The target is the RRM domain of human epithelial splicing regulatory protein 2.

Target sequence: VILRLRGLPFSAGPTDVLGFLGPECPVTGGTEGLLFVRHPDGRPTGDAFALFACEELAQAALRRHKGMLGKRYIELFRSTA

Starting nanobody, numbered sequentially along the chain: QVQLVETGGGLVQPGGSLRLSCTASGYTFSSYSMNWVRQAPGKGLEWLSGIEGSTGTTYYVDSVKGRFTISRDNAKNTLYLQMNSLQPDDTAVYFCAREAKDDGGGYLDYWGQGTQVTVSS

The predicted pose of the binder on its target:
């Protein structure tokens, strides 16, 4: 199951995303289950995709929708990307 | 120059109500989405509610839906949070915050100093 994260700080890295999700929402393969989206010029967009092993883990992660990471609220959506 | 000032906090008994106000200055208030965020003692920041400047569309975290109402008065440059059915878990410092434009959404660039809400018998 794939979720999209929107609104990430441009400085956010894989450990920041895993920390935001927390230990109850493990991403498949850890940092390797994350894909950060970039503009054509290489700049980050603030979007990332996260892979979850099952629907239960994805549901736990969706409870983080609008959770704060620093001074940003992060949105989570279901995705087929 | 951007200033946000919260008022209306205080001590209230469980089941009670409070209305928070946030007066904005130094920018075109009506063109920005505004948000309420709280921080309970020893806890992190919790986004509660947002309201769009142009459409007035409102959003809420599930835990406050039905109890809290966000509103704005663009003529008075003021943001409001009506809080009903307050419980001890609602005890926190409440901040109003402006949402930045053109930054992928979600970034809260200016914050007030906060107003304390305490729910206790």
């Amino acid at each position: 199951v794939i979720l999209r994260l929107r609104g990430l700080p441009f400085s956010a890295g894989p450990t920041d995303v895993l920390g935001f999700l927390g230990p109850e929402c493990p991403v498949t393969g850890g940092t390797e289950g994350l894909l950060f989206v970039r503009h054509p010029d290489g700049r980050p967009t603030g979007d990332a995709f996260a892979l979850f092993a099952c629907e239960e883990l994805a549901q736990a992660a969706l409870r983080r929708h609008k959770g704060m990471l620093g001074k940003r609220y992060i949105e989570l959506f279901r995705s087929t990307a | 120059q951007v200033q946000l000032v919260e008022t209306g906090g205080g001590l209230v008994q469980p089941g009670g109500s409070l209305r928070l106000s946030c007066t904005a200055s130094g920018y075109t208030f009506s063109s920005y989405s505004m948000n309420w965020v709280r921080q309970a003692p020893g806890k992190g920041l919790e986004w509660l509610s947002g309201i769009e400047g142009s459409t007035g569309t409102t959003y809420y975290v599930d835990s406050v839906k039905g109890r809290f109402t966000i509103s704005r008065d663009n003529a008075k440059n003021t943001l409001y949070l009506q809080m009903n059915s307050l419980q001890p878990d609602d005890t926190a410092v409440y901040f109003c915050a402006r949402e930045a434009k053109d930054d992928g959404g979600g970034y809260l660039d200016y914050w007030g100093q906060g107003t304390q809400v305490t729910v206790s018998s």

All structures and binding outcomes here came from computed predictions, and none was measured.

## Variant 1: Y107→D and L108→Y

The CDR3 mutations Y107→D and L108→Y ranked lower than the starting design. Neither nanobody could be placed reliably on the target, so no contacts explained the difference. The starting design was kept.

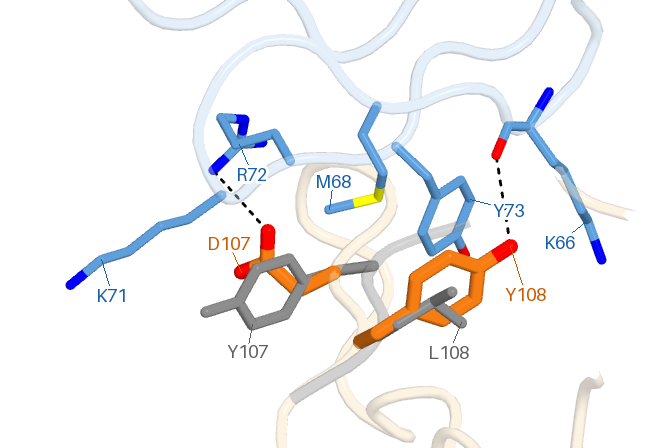
Y107→D and L108→Y near target M68, K71, R72 and Y73, with the old binder laid onto the new pose (old side chains gray, new orange, target blue). Throughout, dashed lines are the polar contacts of just the one model drawn; the text counts only contacts that most of the models share.

## Variant 2: G53→A, Y59→E and G104→Y

Together, G53→A and Y59→E in CDR2 and G104→Y in CDR3 came out ahead in the prediction, and a defined interface emerged. E59 formed a hydrogen bond to target H65 and a salt bridge with K66. Y104 lay against target F10, T45 and R72, its backbone hydrogen-bonding to R6. A53 made no consistent contact, so the other two seemed likelier contributors, although none was isolated. All three were carried forward.

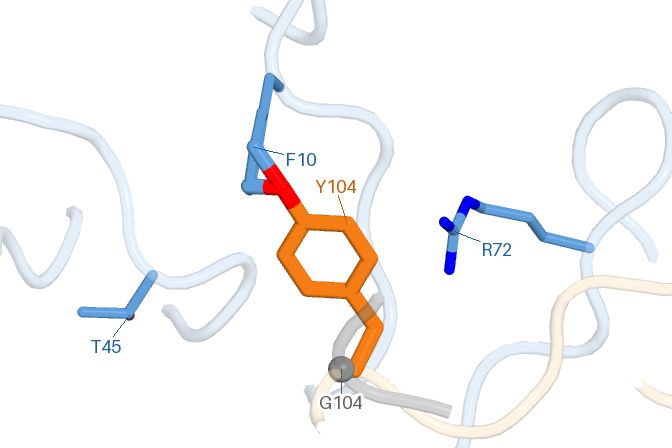
G104→Y beside target F10, T45 and R72.

## Variant 3: L108→I

L108→I ranked far lower than the best design so far. The leucine had rested on target M68 and Y73 while its backbone hydrogen-bonded to that of K71. Isoleucine gave no dependable placement, perhaps because branching next to the backbone disturbed this close fit.

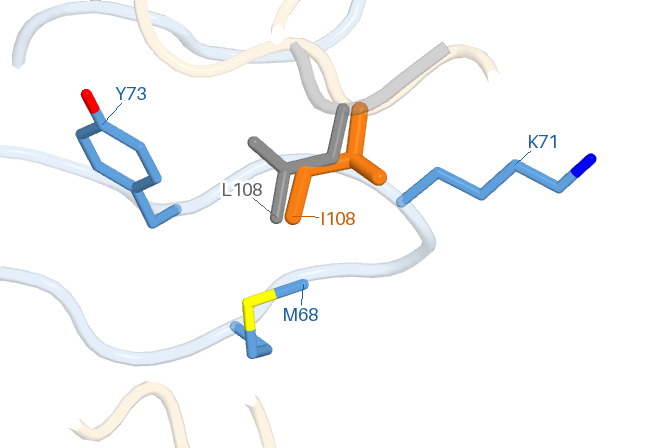
L108→I with target M68, K71 and Y73.

## Variant 4: G105→E

With G105→E in CDR3, the design came out behind. The glycine backbone had hydrogen-bonded to target R72, and the variant's position was uncertain. Glutamate might seem suited to a nearby arginine, but the loop probably needed glycine's small size or flexibility.

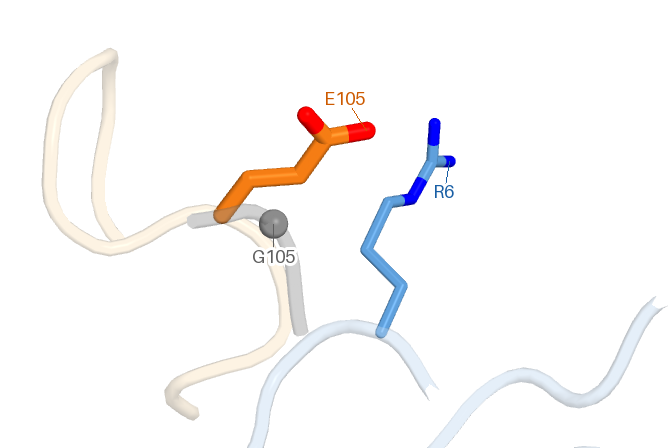
G105→E near target R6.

## Variant 5: E59→Y and Y104→G

The reversions E59→Y and Y104→G ranked lower. They removed both the charge paired with target K66 and the ring against F10, T45 and R72. The remaining mutation, G53→A, did not sustain a defined complex alone.

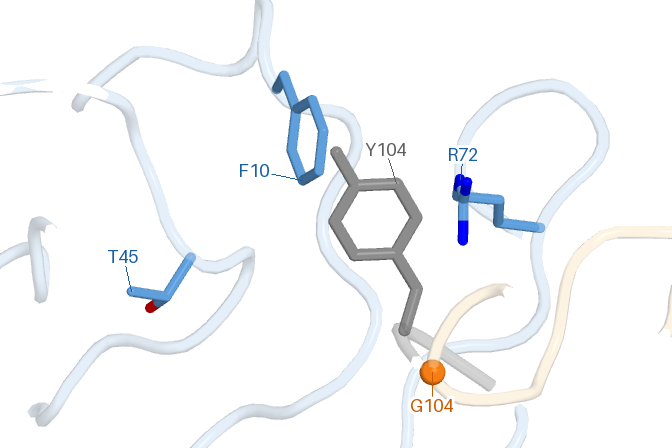
Y104→G beside target F10, T45 and R72.

## Variant 6: E52→K and E59→D

In CDR2, E52→K with E59→D came out ahead. Position 52 went from no lasting contact to grazing target Y73. The shorter D59 kept the salt bridge to target K66 but lost the hydrogen bond to H65, which was apparently dispensable. These contacts did not clearly explain the gain. The variant became the best design so far.

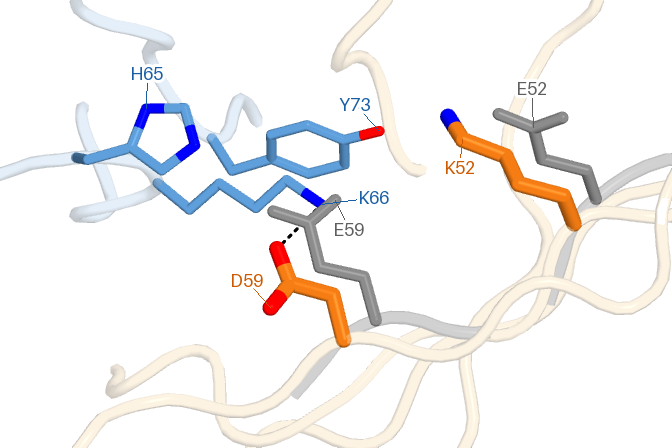
E52→K and E59→D with target H65, K66 and Y73.

## Variant 7: D59→Y and Y104→G

D59→Y combined with Y104→G fell far behind in the prediction. D59 had paired with target K66, while Y104 by now nestled against G7, F10, G46 and R72, also hydrogen-bonding to R72. No reliable complex remained, plausibly because two separate anchors went at once.

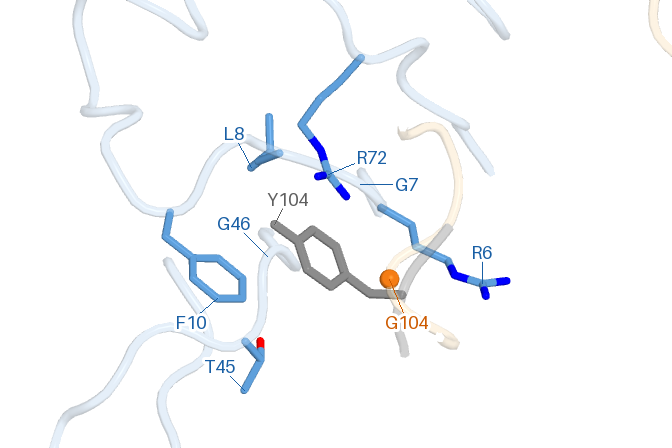
Y104→G among target G7, F10, G46 and R72.

## Variant 8: D102→E, G106→D and Y107→F

Three CDR3 mutations, D102→E, G106→D and Y107→F, ranked much lower and left the binding mode unresolved. Previously, D102 had formed a salt bridge with target R72, G106 had paired backbone to backbone with Y73, and Y107 had lain along K71 and R72. Replacing glycine was the least conservative change, but the effects could not be separated.

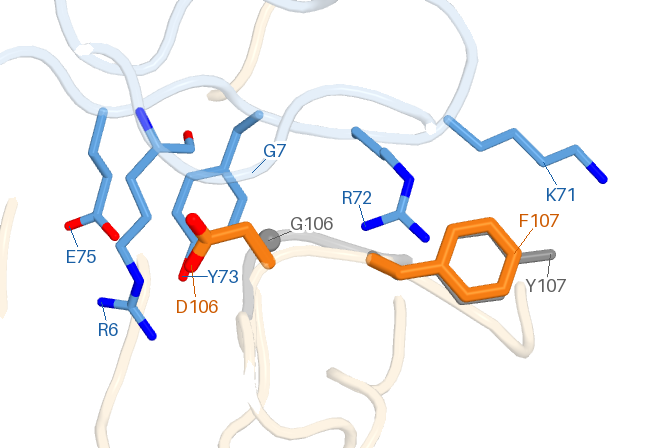
G106→D and Y107→F near target K71, R72, Y73 and E75.

## Variant 9: G106→E and Y107→H

The prediction put G106→E with Y107→H far behind, without a convincing placement. A side chain at 106 may have hindered the loop's approach to target Y73, or the smaller histidine may have covered the long side chains of target K71 and R72 less well than tyrosine.

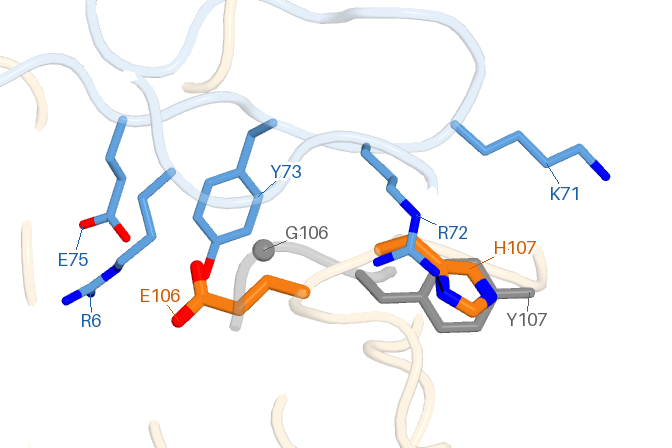
G106→E and Y107→H near target K71, R72, Y73 and E75.

## Variant 10: D59→Y and Y104→S

D59→Y and Y104→S together ranked far lower, with no well-defined interface. The acid facing target K66 was gone again. Serine retained a hydroxyl at 104 but presumably could not reach across target F10 and R72 as the ring had.

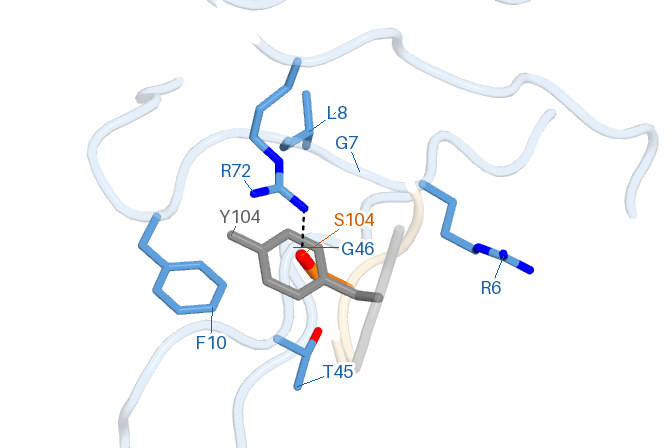
Y104→S among target G7, F10, G46 and R72.

## Variant 11: L108→V

On its own, L108→V came out far behind. Leucine's contacts with target M68, K71 and Y73 gave way to an uncertain arrangement. Valine and isoleucine both branch at the β-carbon, suggesting that shape mattered here beyond simple hydrophobicity.

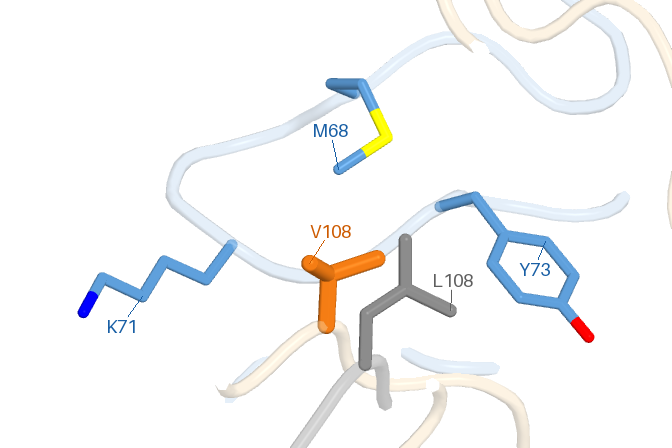
L108→V with target M68, K71 and Y73.

## Variant 12: D59→E and Y104→L

The variant carrying D59→E and Y104→L ranked much lower and could not be positioned reliably. Glutamate at 59 had paired with target K66 earlier, making L104 the likelier cause. Leucine offered neither a flat aromatic face for target F10 and R72 nor a hydrogen-bonding side chain.

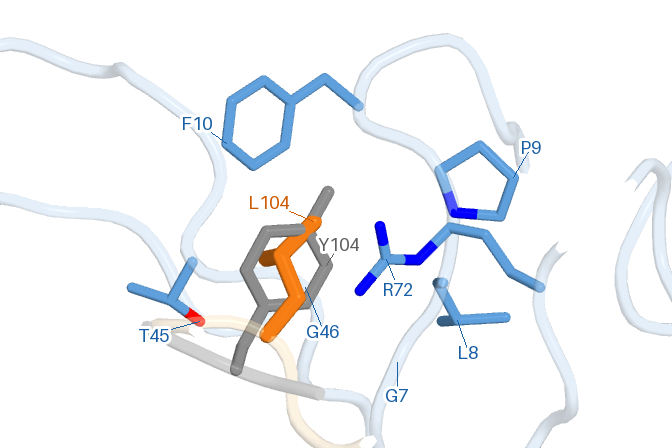
Y104→L among target G7, F10, G46 and R72.

## Variant 13: N35→F

N35→F in CDR1 ranked higher and became the best design so far. Asparagine had only brushed target Y73, whereas phenylalanine settled against it, probably burying more of the aromatic ring. Elsewhere, binder D103 gained a salt bridge with target R72, which may also have helped.

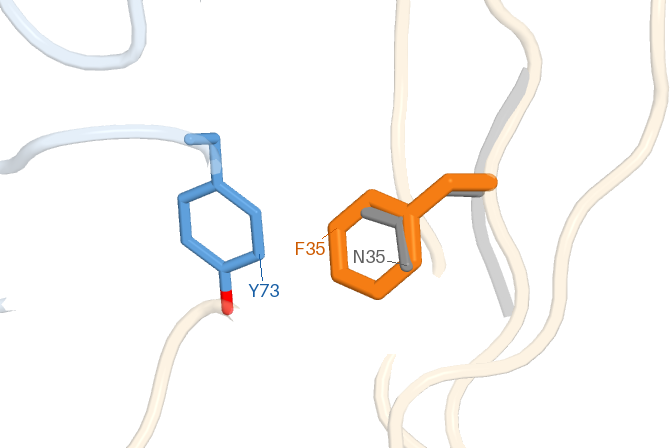
N35→F beside target Y73.

## Variant 14: E99→V and L108→E

In CDR3, E99→V with L108→E came out far behind, leaving the interface undefined. Both original side chains had pressed against target Y73, and E99 had also hydrogen-bonded to it. Valine could not supply that bond, and a charge at 108 probably suited the nonpolar contact poorly.

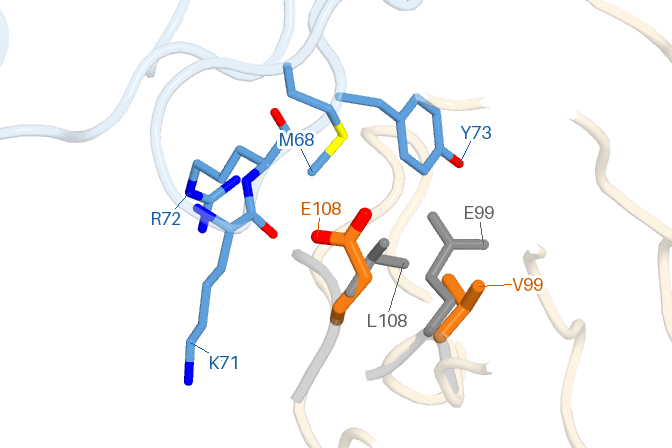
E99→V and L108→E near target M68, K71, R72 and Y73, with the variant laid onto the earlier pose.

## Variant 15: S33→D and D102→N

S33→D in CDR1 and D102→N in CDR3 moved the design ahead in the prediction. Neither position contacted the target consistently before or after, as D102 had already lost its earlier salt bridge. The contacts therefore left the gain unexplained. Both mutations were carried forward.

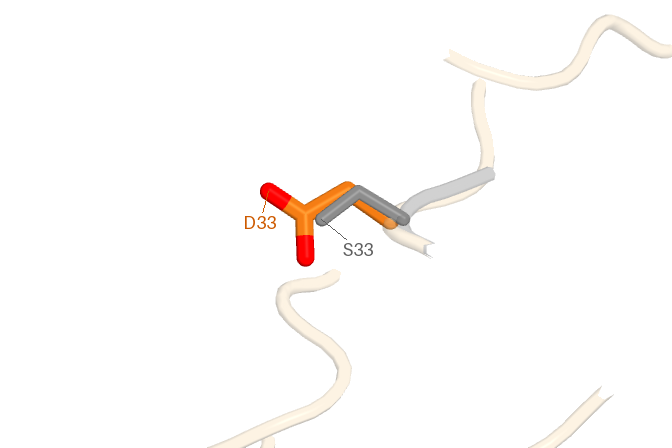
S33→D, with no target residue close enough to be drawn.

## Variant 16: F35→M, D103→P and Y107→N

The combination of F35→M, D103→P and Y107→N ranked far lower. M35 still leaned on target Y73, but P103 exchanged the R72 salt bridge for a backbone hydrogen bond to R6, and N107 touched R72 without covering K71. Binder Y104 also traded contact with target L8 for T45, and L108 lost its backbone bond to target K71, suggesting a disturbance along CDR3.

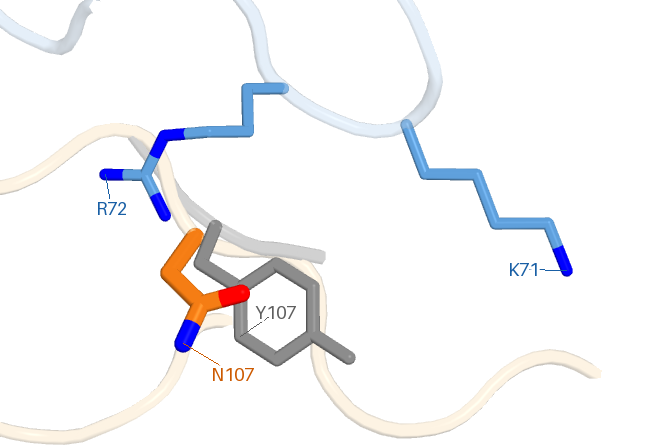
Y107→N beside target K71 and R72.

## Variant 17: Y104→D

Y104→D alone came out far behind. Tyrosine had fitted against target G7, L8, F10, G46 and R72, with hydrogen bonds to R6, R72 and the L8 backbone. Aspartate merely skimmed target R6, F10 and T45. Even near arginines, a negative charge apparently could not replace the ring's reach and surface.

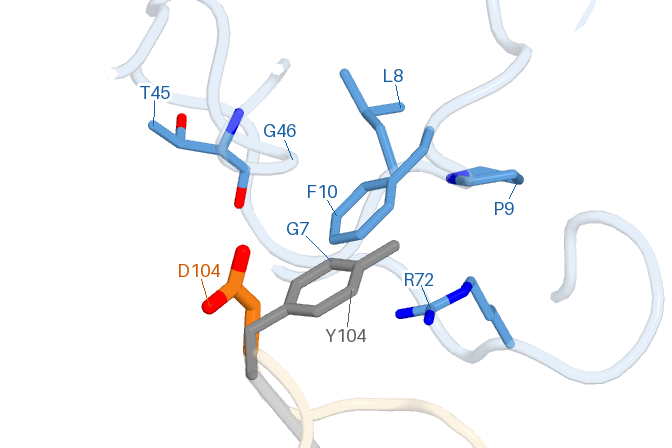
Y104→D among target G7, L8, F10, T45 and R72.

## Variant 18: E99→W and Y104→I

Pairing E99→W with Y104→I ranked much lower and gave no trustworthy arrangement. Tryptophan may have crowded target Y73 where glutamate had hydrogen-bonded, while isoleucine lacked the ring and hydroxyl that had suited the site around target L8, F10 and R72.

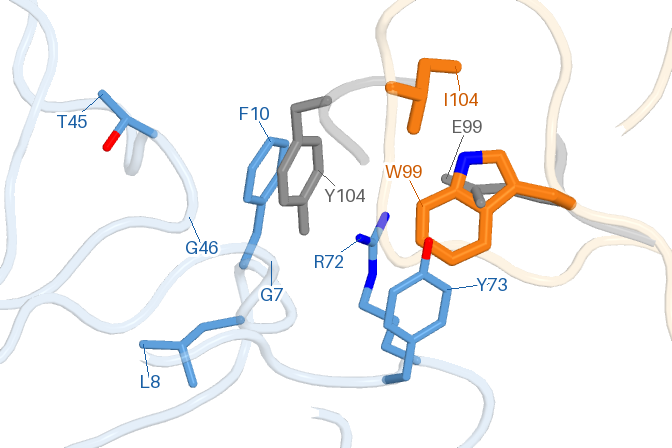
E99→W and Y104→I near target L8, F10, R72 and Y73, with the variant laid onto the earlier pose.

## Variant 19: G106→K

G106→K came out far behind in the prediction. Lysine kept the backbone bond to target Y73, added contacts with G7, Y73 and E75, and formed a salt bridge with E75. Binder Y104, however, lost contact with target L8. The contacts did not readily explain so large a drop, though replacing glycine may have strained the loop.

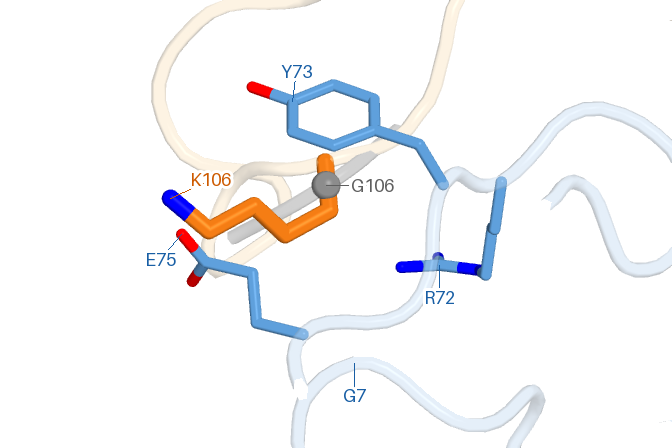
G106→K with target G7, R72, Y73 and E75.

## What the predictions favored

Variant 15 was the best overall, ranking far higher than the start, with a confidently predicted interface. It carried S33→D, N35→F, E52→K, G53→A, Y59→D, D102→N and G104→Y.

Final sequence: QVQLVETGGGLVQPGGSLRLSCTASGYTFSSYDMFWVRQAPGKGLEWLSGIKASTGTTDYVDSVKGRFTISRDNAKNTLYLQMNSLQPDDTAVYFCAREAKNDYGGYLDYWGQGTQVTVSS

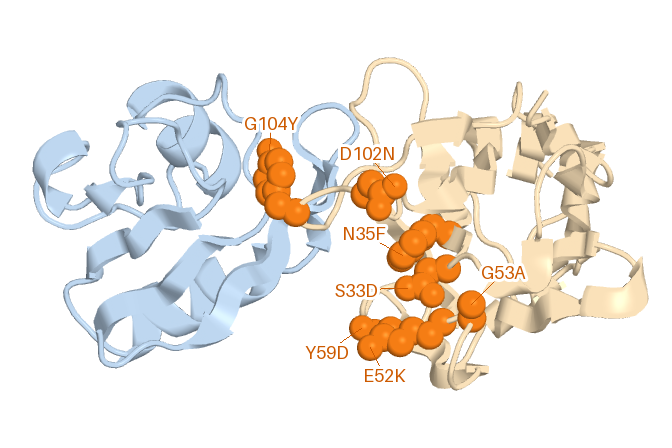
The final complex, with the target pale blue, the binder pale orange and side chains that differ from the start as orange spheres.

The predictions favored a CDR3 running along target K71, R72 and Y73, held by backbone hydrogen bonds from binder G105, G106 and L108. They preferred tyrosine at 104, reaching the target loop around L8 and F10, and leucine at 108 against target Y73. Binder Y107 covered target K71 and R72, though it was never changed alone.

Around this loop, the favored design enclosed target Y73 with aromatic F35 and hydrogen-bonding E99, while framework L45, W47 and W111 covered target M68. Acidic side chains at 59 and 103 met target K66 and R72, respectively.

The predictions argued against replacing either glycine at 105 or 106 with a charged residue, putting a β-branched residue at 108, or giving up the tyrosine ring at 104.